We start with a nanobody of 112 residues, sitting across the strands and adjoining loops of its target, a SPOR domain-containing protein.

Here is the target: MLIRSQNKEVLVAFESLPNIEVSGRVISARRDMGWCCLLGEYSTKAKAMKVLDMIQEAYEEYKITCTFLTGFTGHRAIVESNDIQVNGFKELVKSFKKNMVFQMPEDSEVEA

And here is the starting binder: EVQLVESGGGLVQAGGSLRLSCVASGIPFSNFYMAWYRQPPGNERDWVATIWDGRTNYADSVKGRFTVSRDNAKNTLYLQMNSLEPEDTATYYCWDLFYNIWGQGTLVTVSS

The two are predicted to dock like this:
Amino acid sequence: MLIRSQNKEVLVAFESLPNIEVSGRVISARRDMGWCCLLGEYSTKAKAMKVLDMIQEAYEEYKITCTFLTGFTGHRAIVESNDIQVNGFKELVKSFKKNMVFQMPEDSEVEA
Amino acid sequence: EVQLVESGGGLVQAGGSLRLSCVASGIPFSNFYMAWYRQPPGNERDWVATIWDGRTNYADSVKGRFTVSRDNAKNTLYLQMNSLEPEDTATYYCWDLFYNIWGQGTLVTVSS
């Protein structure tokens, strides 16, 4: 999963990060002691914490969808599909595309 | 060792001005996200101002009265405080996101 920073200038791979943390009103990512990236700034700590939860939920959905598409269903279930199975797969692909990039929300988009 | 040291606090009458300084020492100044916070007596630490990549942001309570600036050659963060009010009485702290460190604080007392 990719994360696009709030200012839209940075795109980071979630899986390459040892942590994502809230510090006061900001969410940052760190890879090592010499690198830090600002992902977003929020008007309150509560909003920053809410956004951290949103990142977690987005990754959970992404991993579930990815596991389903690559695990057991790819070549067999799709080949033997009927209209219901084909529509289910189309909705799954649409969900996966939606969840490939997490856009850090604007402060006004967050309720906490 | 990396340290932040605030200075320039003191007693001032309402309507007065102060300039706070925060000097970074030890390893190189990060040129990253830095902020001023304040802790009023008996209250929690509140955000005041932020500087990052030449951009500044302010809490509503201080907009138009306070100005944050940075001198990277001197490893110093400044807070120019004008039109001070009794409600501005607090211990002022600087914070560096890159190192995730706080200064020890400098006390500002605004008398009526």

Numbering runs sequentially along each chain, not by an antibody scheme. The binder's CDR3 lays W95, L97 and F98 over a target surface that includes V26, C36 and L38. CDR1 contributes F32 and Y33, CDR2 reaches the target's N7, E9, L38 and E41, and framework residue W47 rests on the target's R25. Every structure and binding effect here is computed, not measured. Each trial edits the best design so far, the incumbent, and is compared with it.

Trial 1 is F98→Y, in CDR3. The phenylalanine lies against the target's G34, W35 and C36, and its backbone hydrogen-bonds to R30. Following this edit, predicted binding is essentially unaltered. Tyrosine keeps the R30 bond and adds hydrogen bonds to the backbone of M33 and G34, but packs only against C36. Polar gains may offset lost packing. We keep F98.

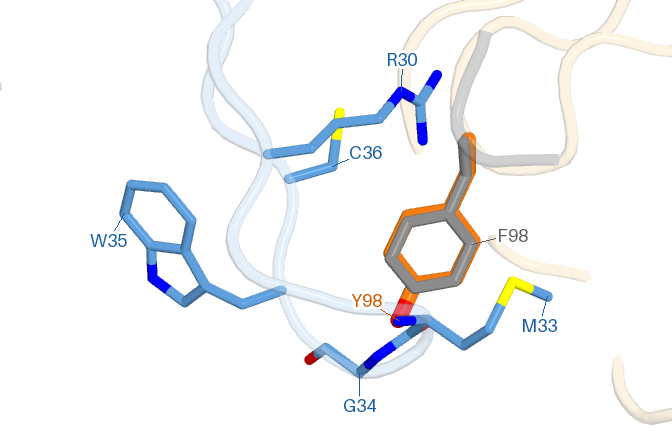
Here is F98→Y, old side chain gray and new one orange, with target residues R30, M33, G34, W35 and C36 in blue. Throughout, dashed lines are the polar contacts of just the one model drawn; the text counts only contacts that most of the models share.

Trial 2 is L97→G, next door. This leucine touches the target's V26, S28 and L38, with a backbone hydrogen bond to R30. The prediction is a regression from the incumbent. The variant cannot be placed reliably, but glycine presumably empties a hydrophobic contact and loosens the loop.

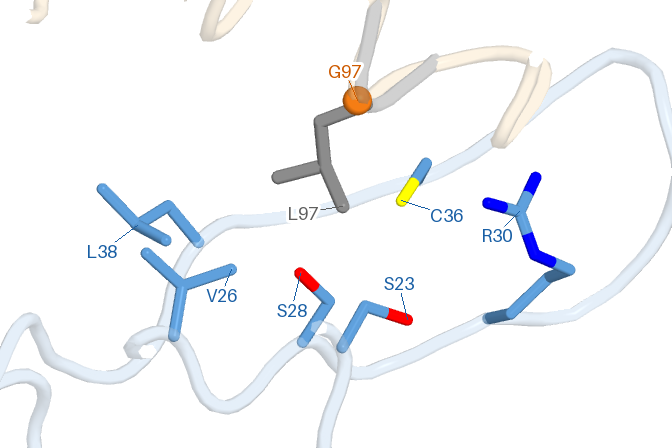
We see L97→G among target residues S23, V26, S28, R30, C36 and L38.

Trial 3 is Y33→R, in CDR1, where tyrosine rests on the target's V26, L38 and E41 and hydrogen-bonds to that glutamate. In the modelling, the edit appears to compromise binding, and no dependable pose emerges. Arginine could in principle pair with E41, but it is probably a poor substitute for a ring over two nonpolar side chains.

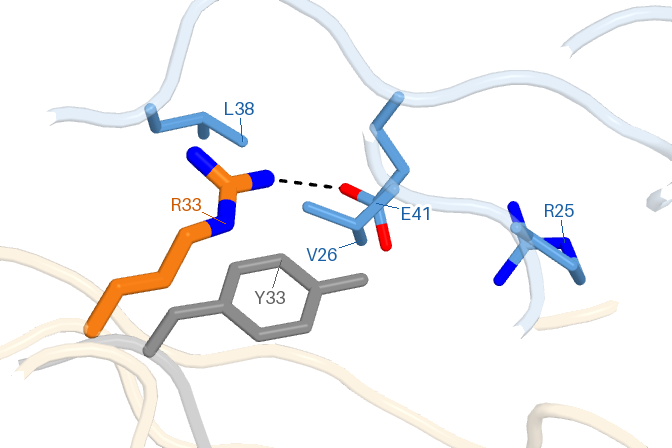
Y33→R appears with target residues R25, V26, L38 and E41.

Trial 4 is N100→K, at a CDR3 asparagine that only grazes the target's S23 and R30. The calculation suggests better binding. Lysine forms a salt bridge with the target's E21, and both packs against and hydrogen-bonds to S23. Its reach and charge likely explain the gain. Elsewhere, binder T50 settles against target E41, and binder Y99 against target M33. This becomes the incumbent.

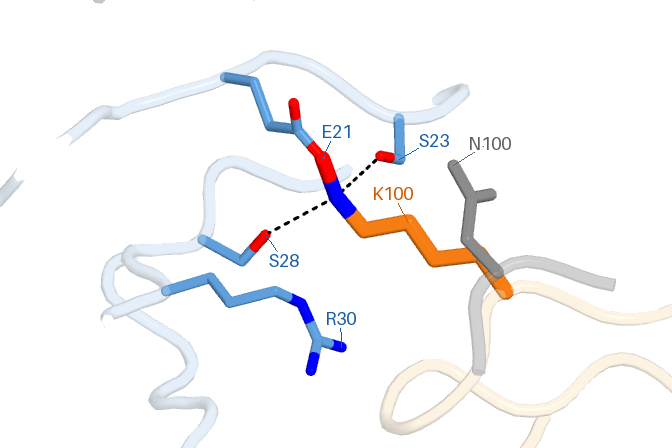
N100→K is drawn beside target residues E21, S23, S28 and R30.

Trial 5 is L97→T. In the incumbent, this leucine lies on the target's S28 and L38. Here is the call: predicted binding is sharply down. We have no trustworthy pose to inspect, but a short, polar threonine may cover L38 poorly. Leucine stays.

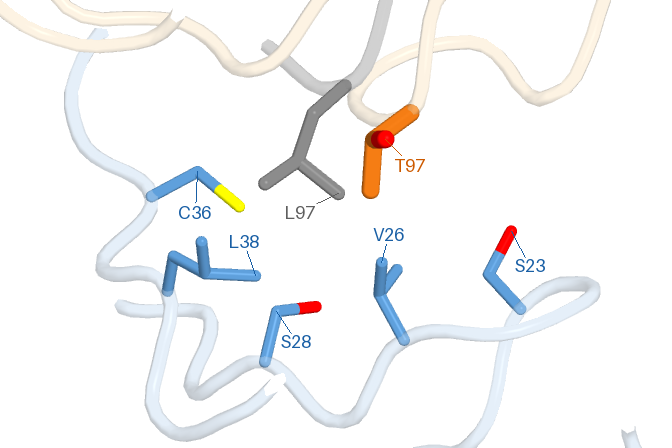
This is L97→T, with target residues S23, V26, S28, C36 and L38.

Trial 6 is N31→F + D53→L. N31, in CDR1, has no consistent contact with the target, while D53, in CDR2, sits near the target's similarly negative E9. Carrying both edits, the nanobody is predicted to be a much weaker binder than the incumbent. Its placement is uncertain, and the old contacts do not explain the drop, since removing a charge repulsion would ordinarily help. We cannot tell which edit is responsible, and neither is kept.

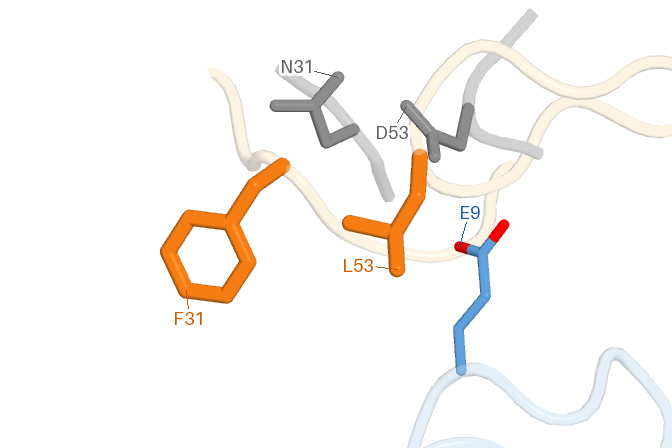
N31→F + D53→L is shown with the target's E9.

Trial 7 is N57→R + L97→N. N57, in CDR2, just brushes the target's E41, and L97 still meets S28 and L38. Following the pair, modelled binding is reduced, with no well-defined pose. A polar amide may suit the surface around L38 badly, although the arginine could contribute too.

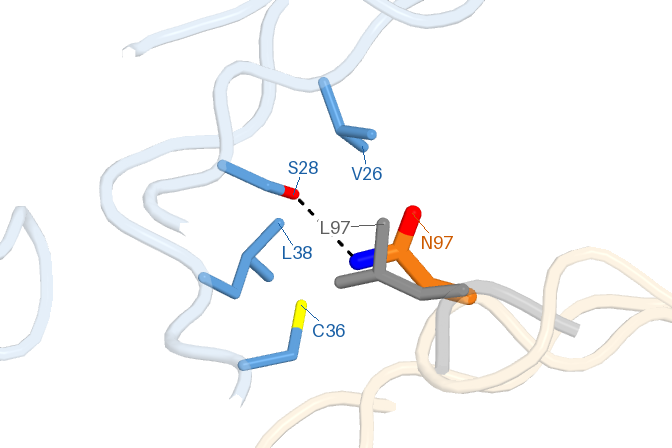
Here we see L97→N with target residues V26, S28, C36 and L38.

Trial 8 is L97→A + F98→N. The leucine covers the target's S28 and L38, while the phenylalanine covers M33, G34 and C36 and bonds to R30 through its backbone. Against the target, this computes as a step back from the incumbent. The new contacts are unresolved. Shrinking two adjacent hydrophobic side chains plausibly strips packing from CDR3, but we cannot divide the cost between them.

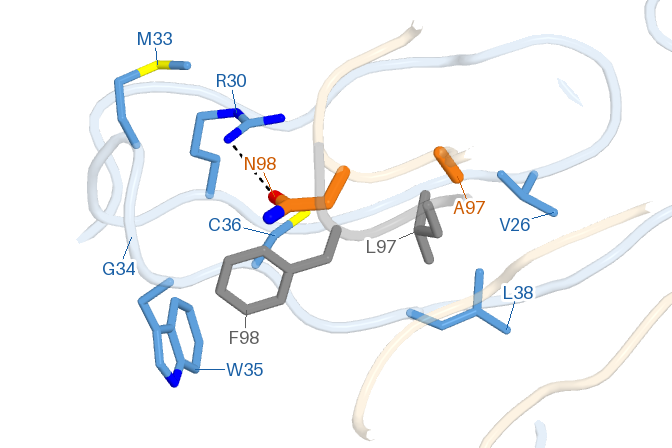
L97→A + F98→N appears among target residues V26, R30, M33, G34, W35, C36 and L38.

Trial 9 is F32→Y + T50→R. F32, in CDR1, leans on the target's C36, and T50, in CDR2, touches and hydrogen-bonds to E41. By the prediction, the pair appears to boost binding. Y32 now hydrogen-bonds to the backbone of C36, R50 makes a salt bridge with E41, and binder K100 gains packing against target E21. Either new polar interaction could account for the improvement. Both edits join K100 in the incumbent.

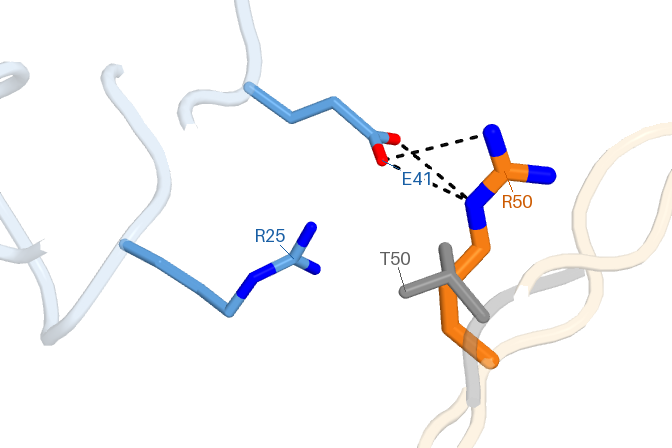
This view shows T50→R with target residues R25 and E41.

Trial 10 is Y33→W, where the tyrosine currently rests on the target's V26 and L38. Modelling this edit suggests far poorer binding. No pose is convincing, so I can only infer that an aromatic ring is not enough, and that tryptophan's shape fits this spot badly.

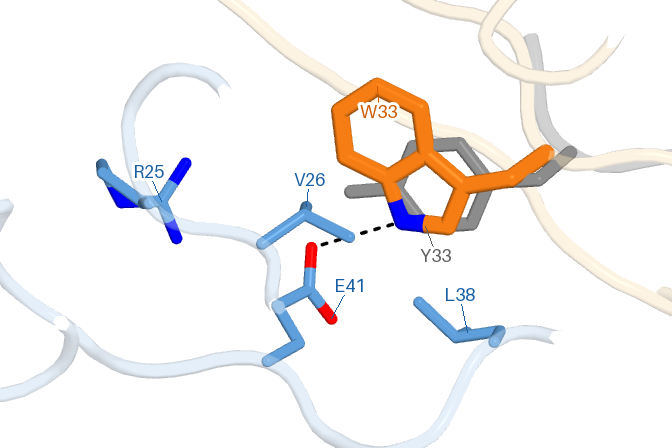
Y33→W is drawn with target residues R25, V26, L38 and E41.

Trial 11 is N57→I + Y99→K. N57 skims the target's R25 and E41, and Y99, in CDR3, lies against M33. The computed call for this pair is that binding is down. I57 hardly reaches E41, while K99 hydrogen-bonds to the backbone of M33 and touches W35. The neighbours shift too. Binder F98 gains a backbone-to-backbone bond with target C36, but loses its R30 bond and its packing against M33 and G34. Binder K100 picks up a hydrogen bond to S23 and contact with C36. The disturbance of F98 may outweigh the gains, though neither edit is isolated. The incumbent stands.

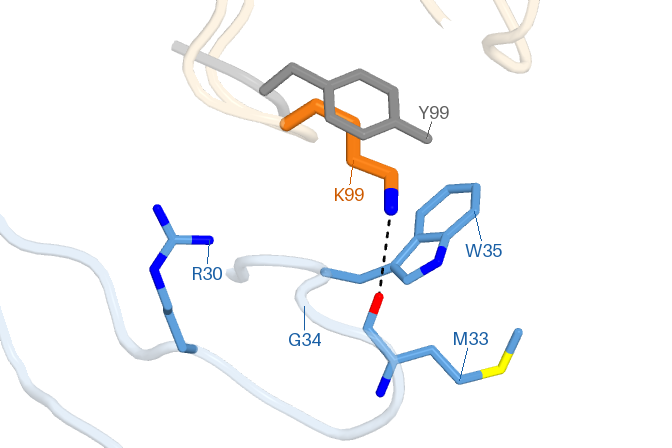
We see Y99→K beside target residues R30, M33, G34 and W35.

Trial 12 is Y33→T, again replacing the ring over the target's V26 and L38. Following this edit, predicted binding is greatly reduced, and the pose is in doubt. Threonine retains a hydroxyl but is probably too short to fill the space. Together with arginine and tryptophan, it points to a need for tyrosine's particular shape.

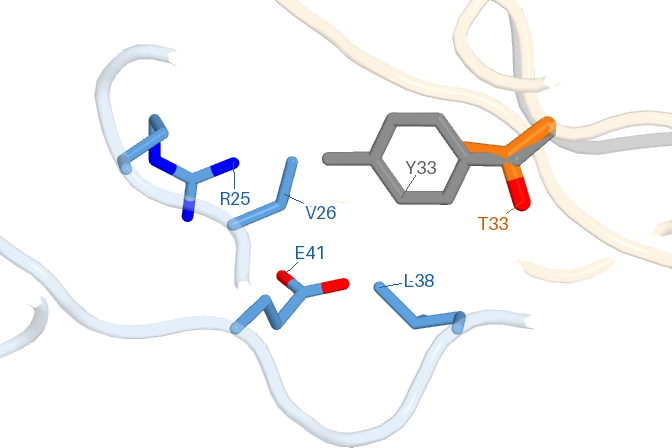
The Y33→T variant is laid onto the earlier design's pose, with target residues R25, V26, L38 and E41.

Trial 13 is W52→M + L97→F. W52, in CDR2, contacts the target's N7 and L38, and L97 by now packs only against L38. The pair registers as a predicted improvement on the incumbent. M52 keeps L38 but lets go of N7, and binder K100 loses its packing against E21. F97, however, spreads across the target's V26, S28, C36, C37 and L38. That broad coverage is a plausible cause, though this trial alone cannot separate the edits. Both are carried forward.

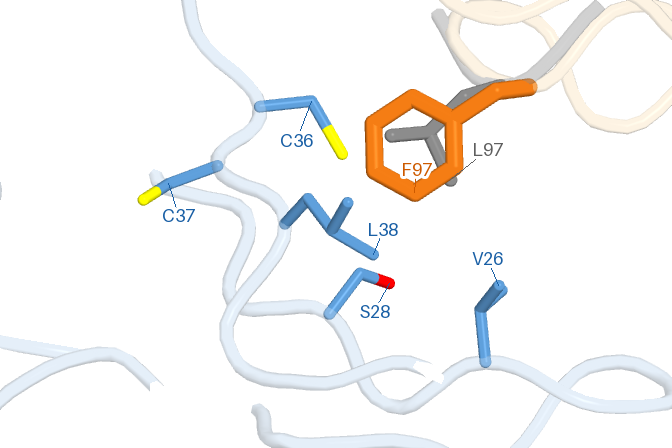
L97→F appears with target residues V26, S28, C36, C37 and L38.

Trial 14 is F97→L, which keeps M52 and returns leucine to the patch that the ring covers, from the target's V26 across to L38. In the calculation, this appears to compromise binding severely. Leucine touches V26, C36 and L38 and bonds to R30 through its backbone, but misses S28 and C37. Binder Y32 gains contacts with target C36, C37 and L38, while binder F98 and Y99 come off M33, and K100 stops packing against S23. With position 97 isolated, we can credit phenylalanine in this background, probably because it both fills the patch and seats the neighbouring CDR3 residues. F97 stays.

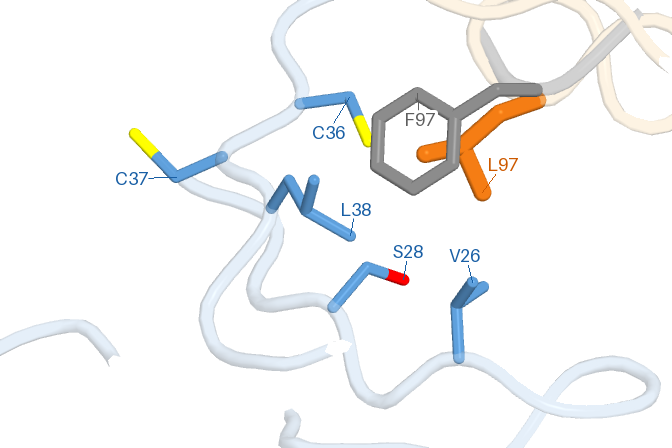
Here is F97→L, among target residues V26, S28, C36, C37 and L38.

Trial 15 is Y33→R, this time on the present incumbent, whose tyrosine touches the target's V26, L38 and E41 and hydrogen-bonds to E41. The prediction suggests much poorer binding, with no reliable placement. Loss of the ring's fit is again the likely reason, and E41 already has a positive partner in binder R50.

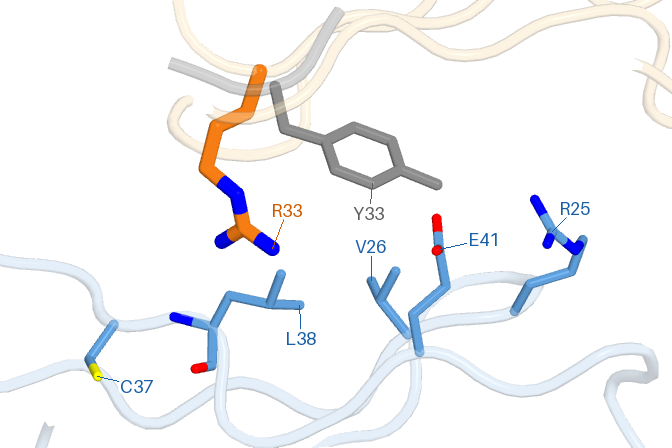
The Y33→R variant is overlaid on the earlier design's pose, with target residues R25, V26, C37, L38 and E41.

Trial 16 is N57→L, at the CDR2 asparagine that makes only glancing contact with the target's R25 and E41. Here the call is that predicted binding is up. Leucine brushes the same residues just as lightly, so the contacts do not explain the gain. The edit is kept.

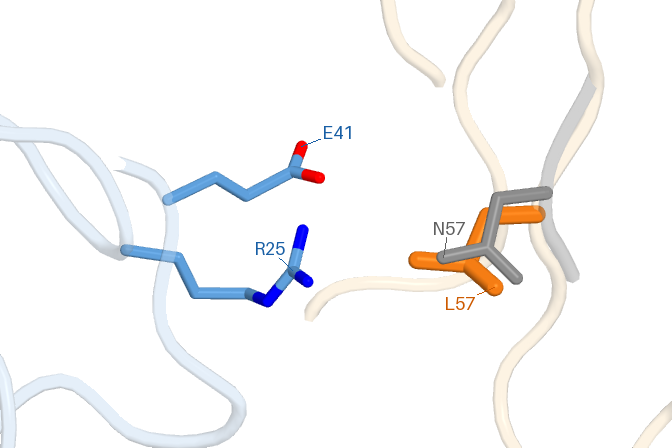
N57→L is shown beside target residues R25 and E41.

That brings us to the best design overall, F32→Y + T50→R + W52→M + N57→L + L97→F + N100→K. It is predicted to bind far better than the starting nanobody, and its interface is modelled with confidence.

Here is its sequence: EVQLVESGGGLVQAGGSLRLSCVASGIPFSNYYMAWYRQPPGNERDWVARIMDGRTLYADSVKGRFTVSRDNAKNTLYLQMNSLEPEDTATYYCWDFFYKIWGQGTLVTVSS

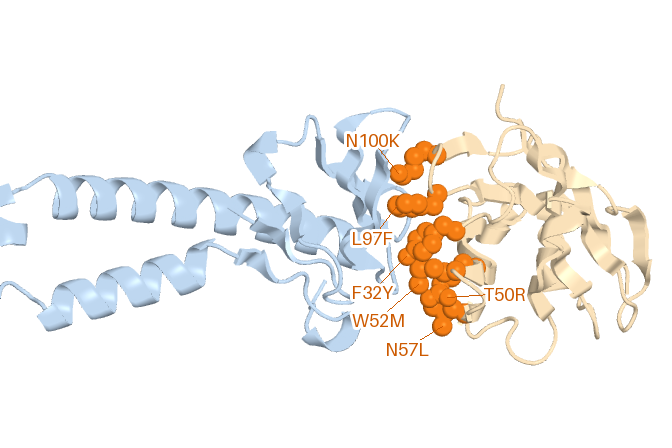
The whole final complex shows the target in pale blue and the binder in pale orange, with side chains that differ from the start as orange spheres.

So what does this target want from a binder? The predictions favor aromatic cover for its V26, C36 and L38, with phenylalanine at binder position 97 and tyrosine at 33, where it also hydrogen-bonds to target E41. At binder position 98, phenylalanine and tyrosine serve about equally. Binder Y99 rests on target M33, while W47 and W95, never edited, cover R25 and the S23–V26 region respectively.

Around that core, the predictions favor long, positive side chains on the binder. Lysine at 100 helps on its own, although in the final model it lies against target S23, hydrogen-bonds to S28 and sits near the like-charged R30, without its earlier E21 salt bridge. Arginine at 50 pairs with target E41, but is tested only together with Y32. Leucine at 57 is favored for no evident reason, and M52 has no demonstrated benefit of its own. What the predictions tell us to avoid is a small or polar side chain at binder position 97, and trading Y33 for something larger, smaller or charged.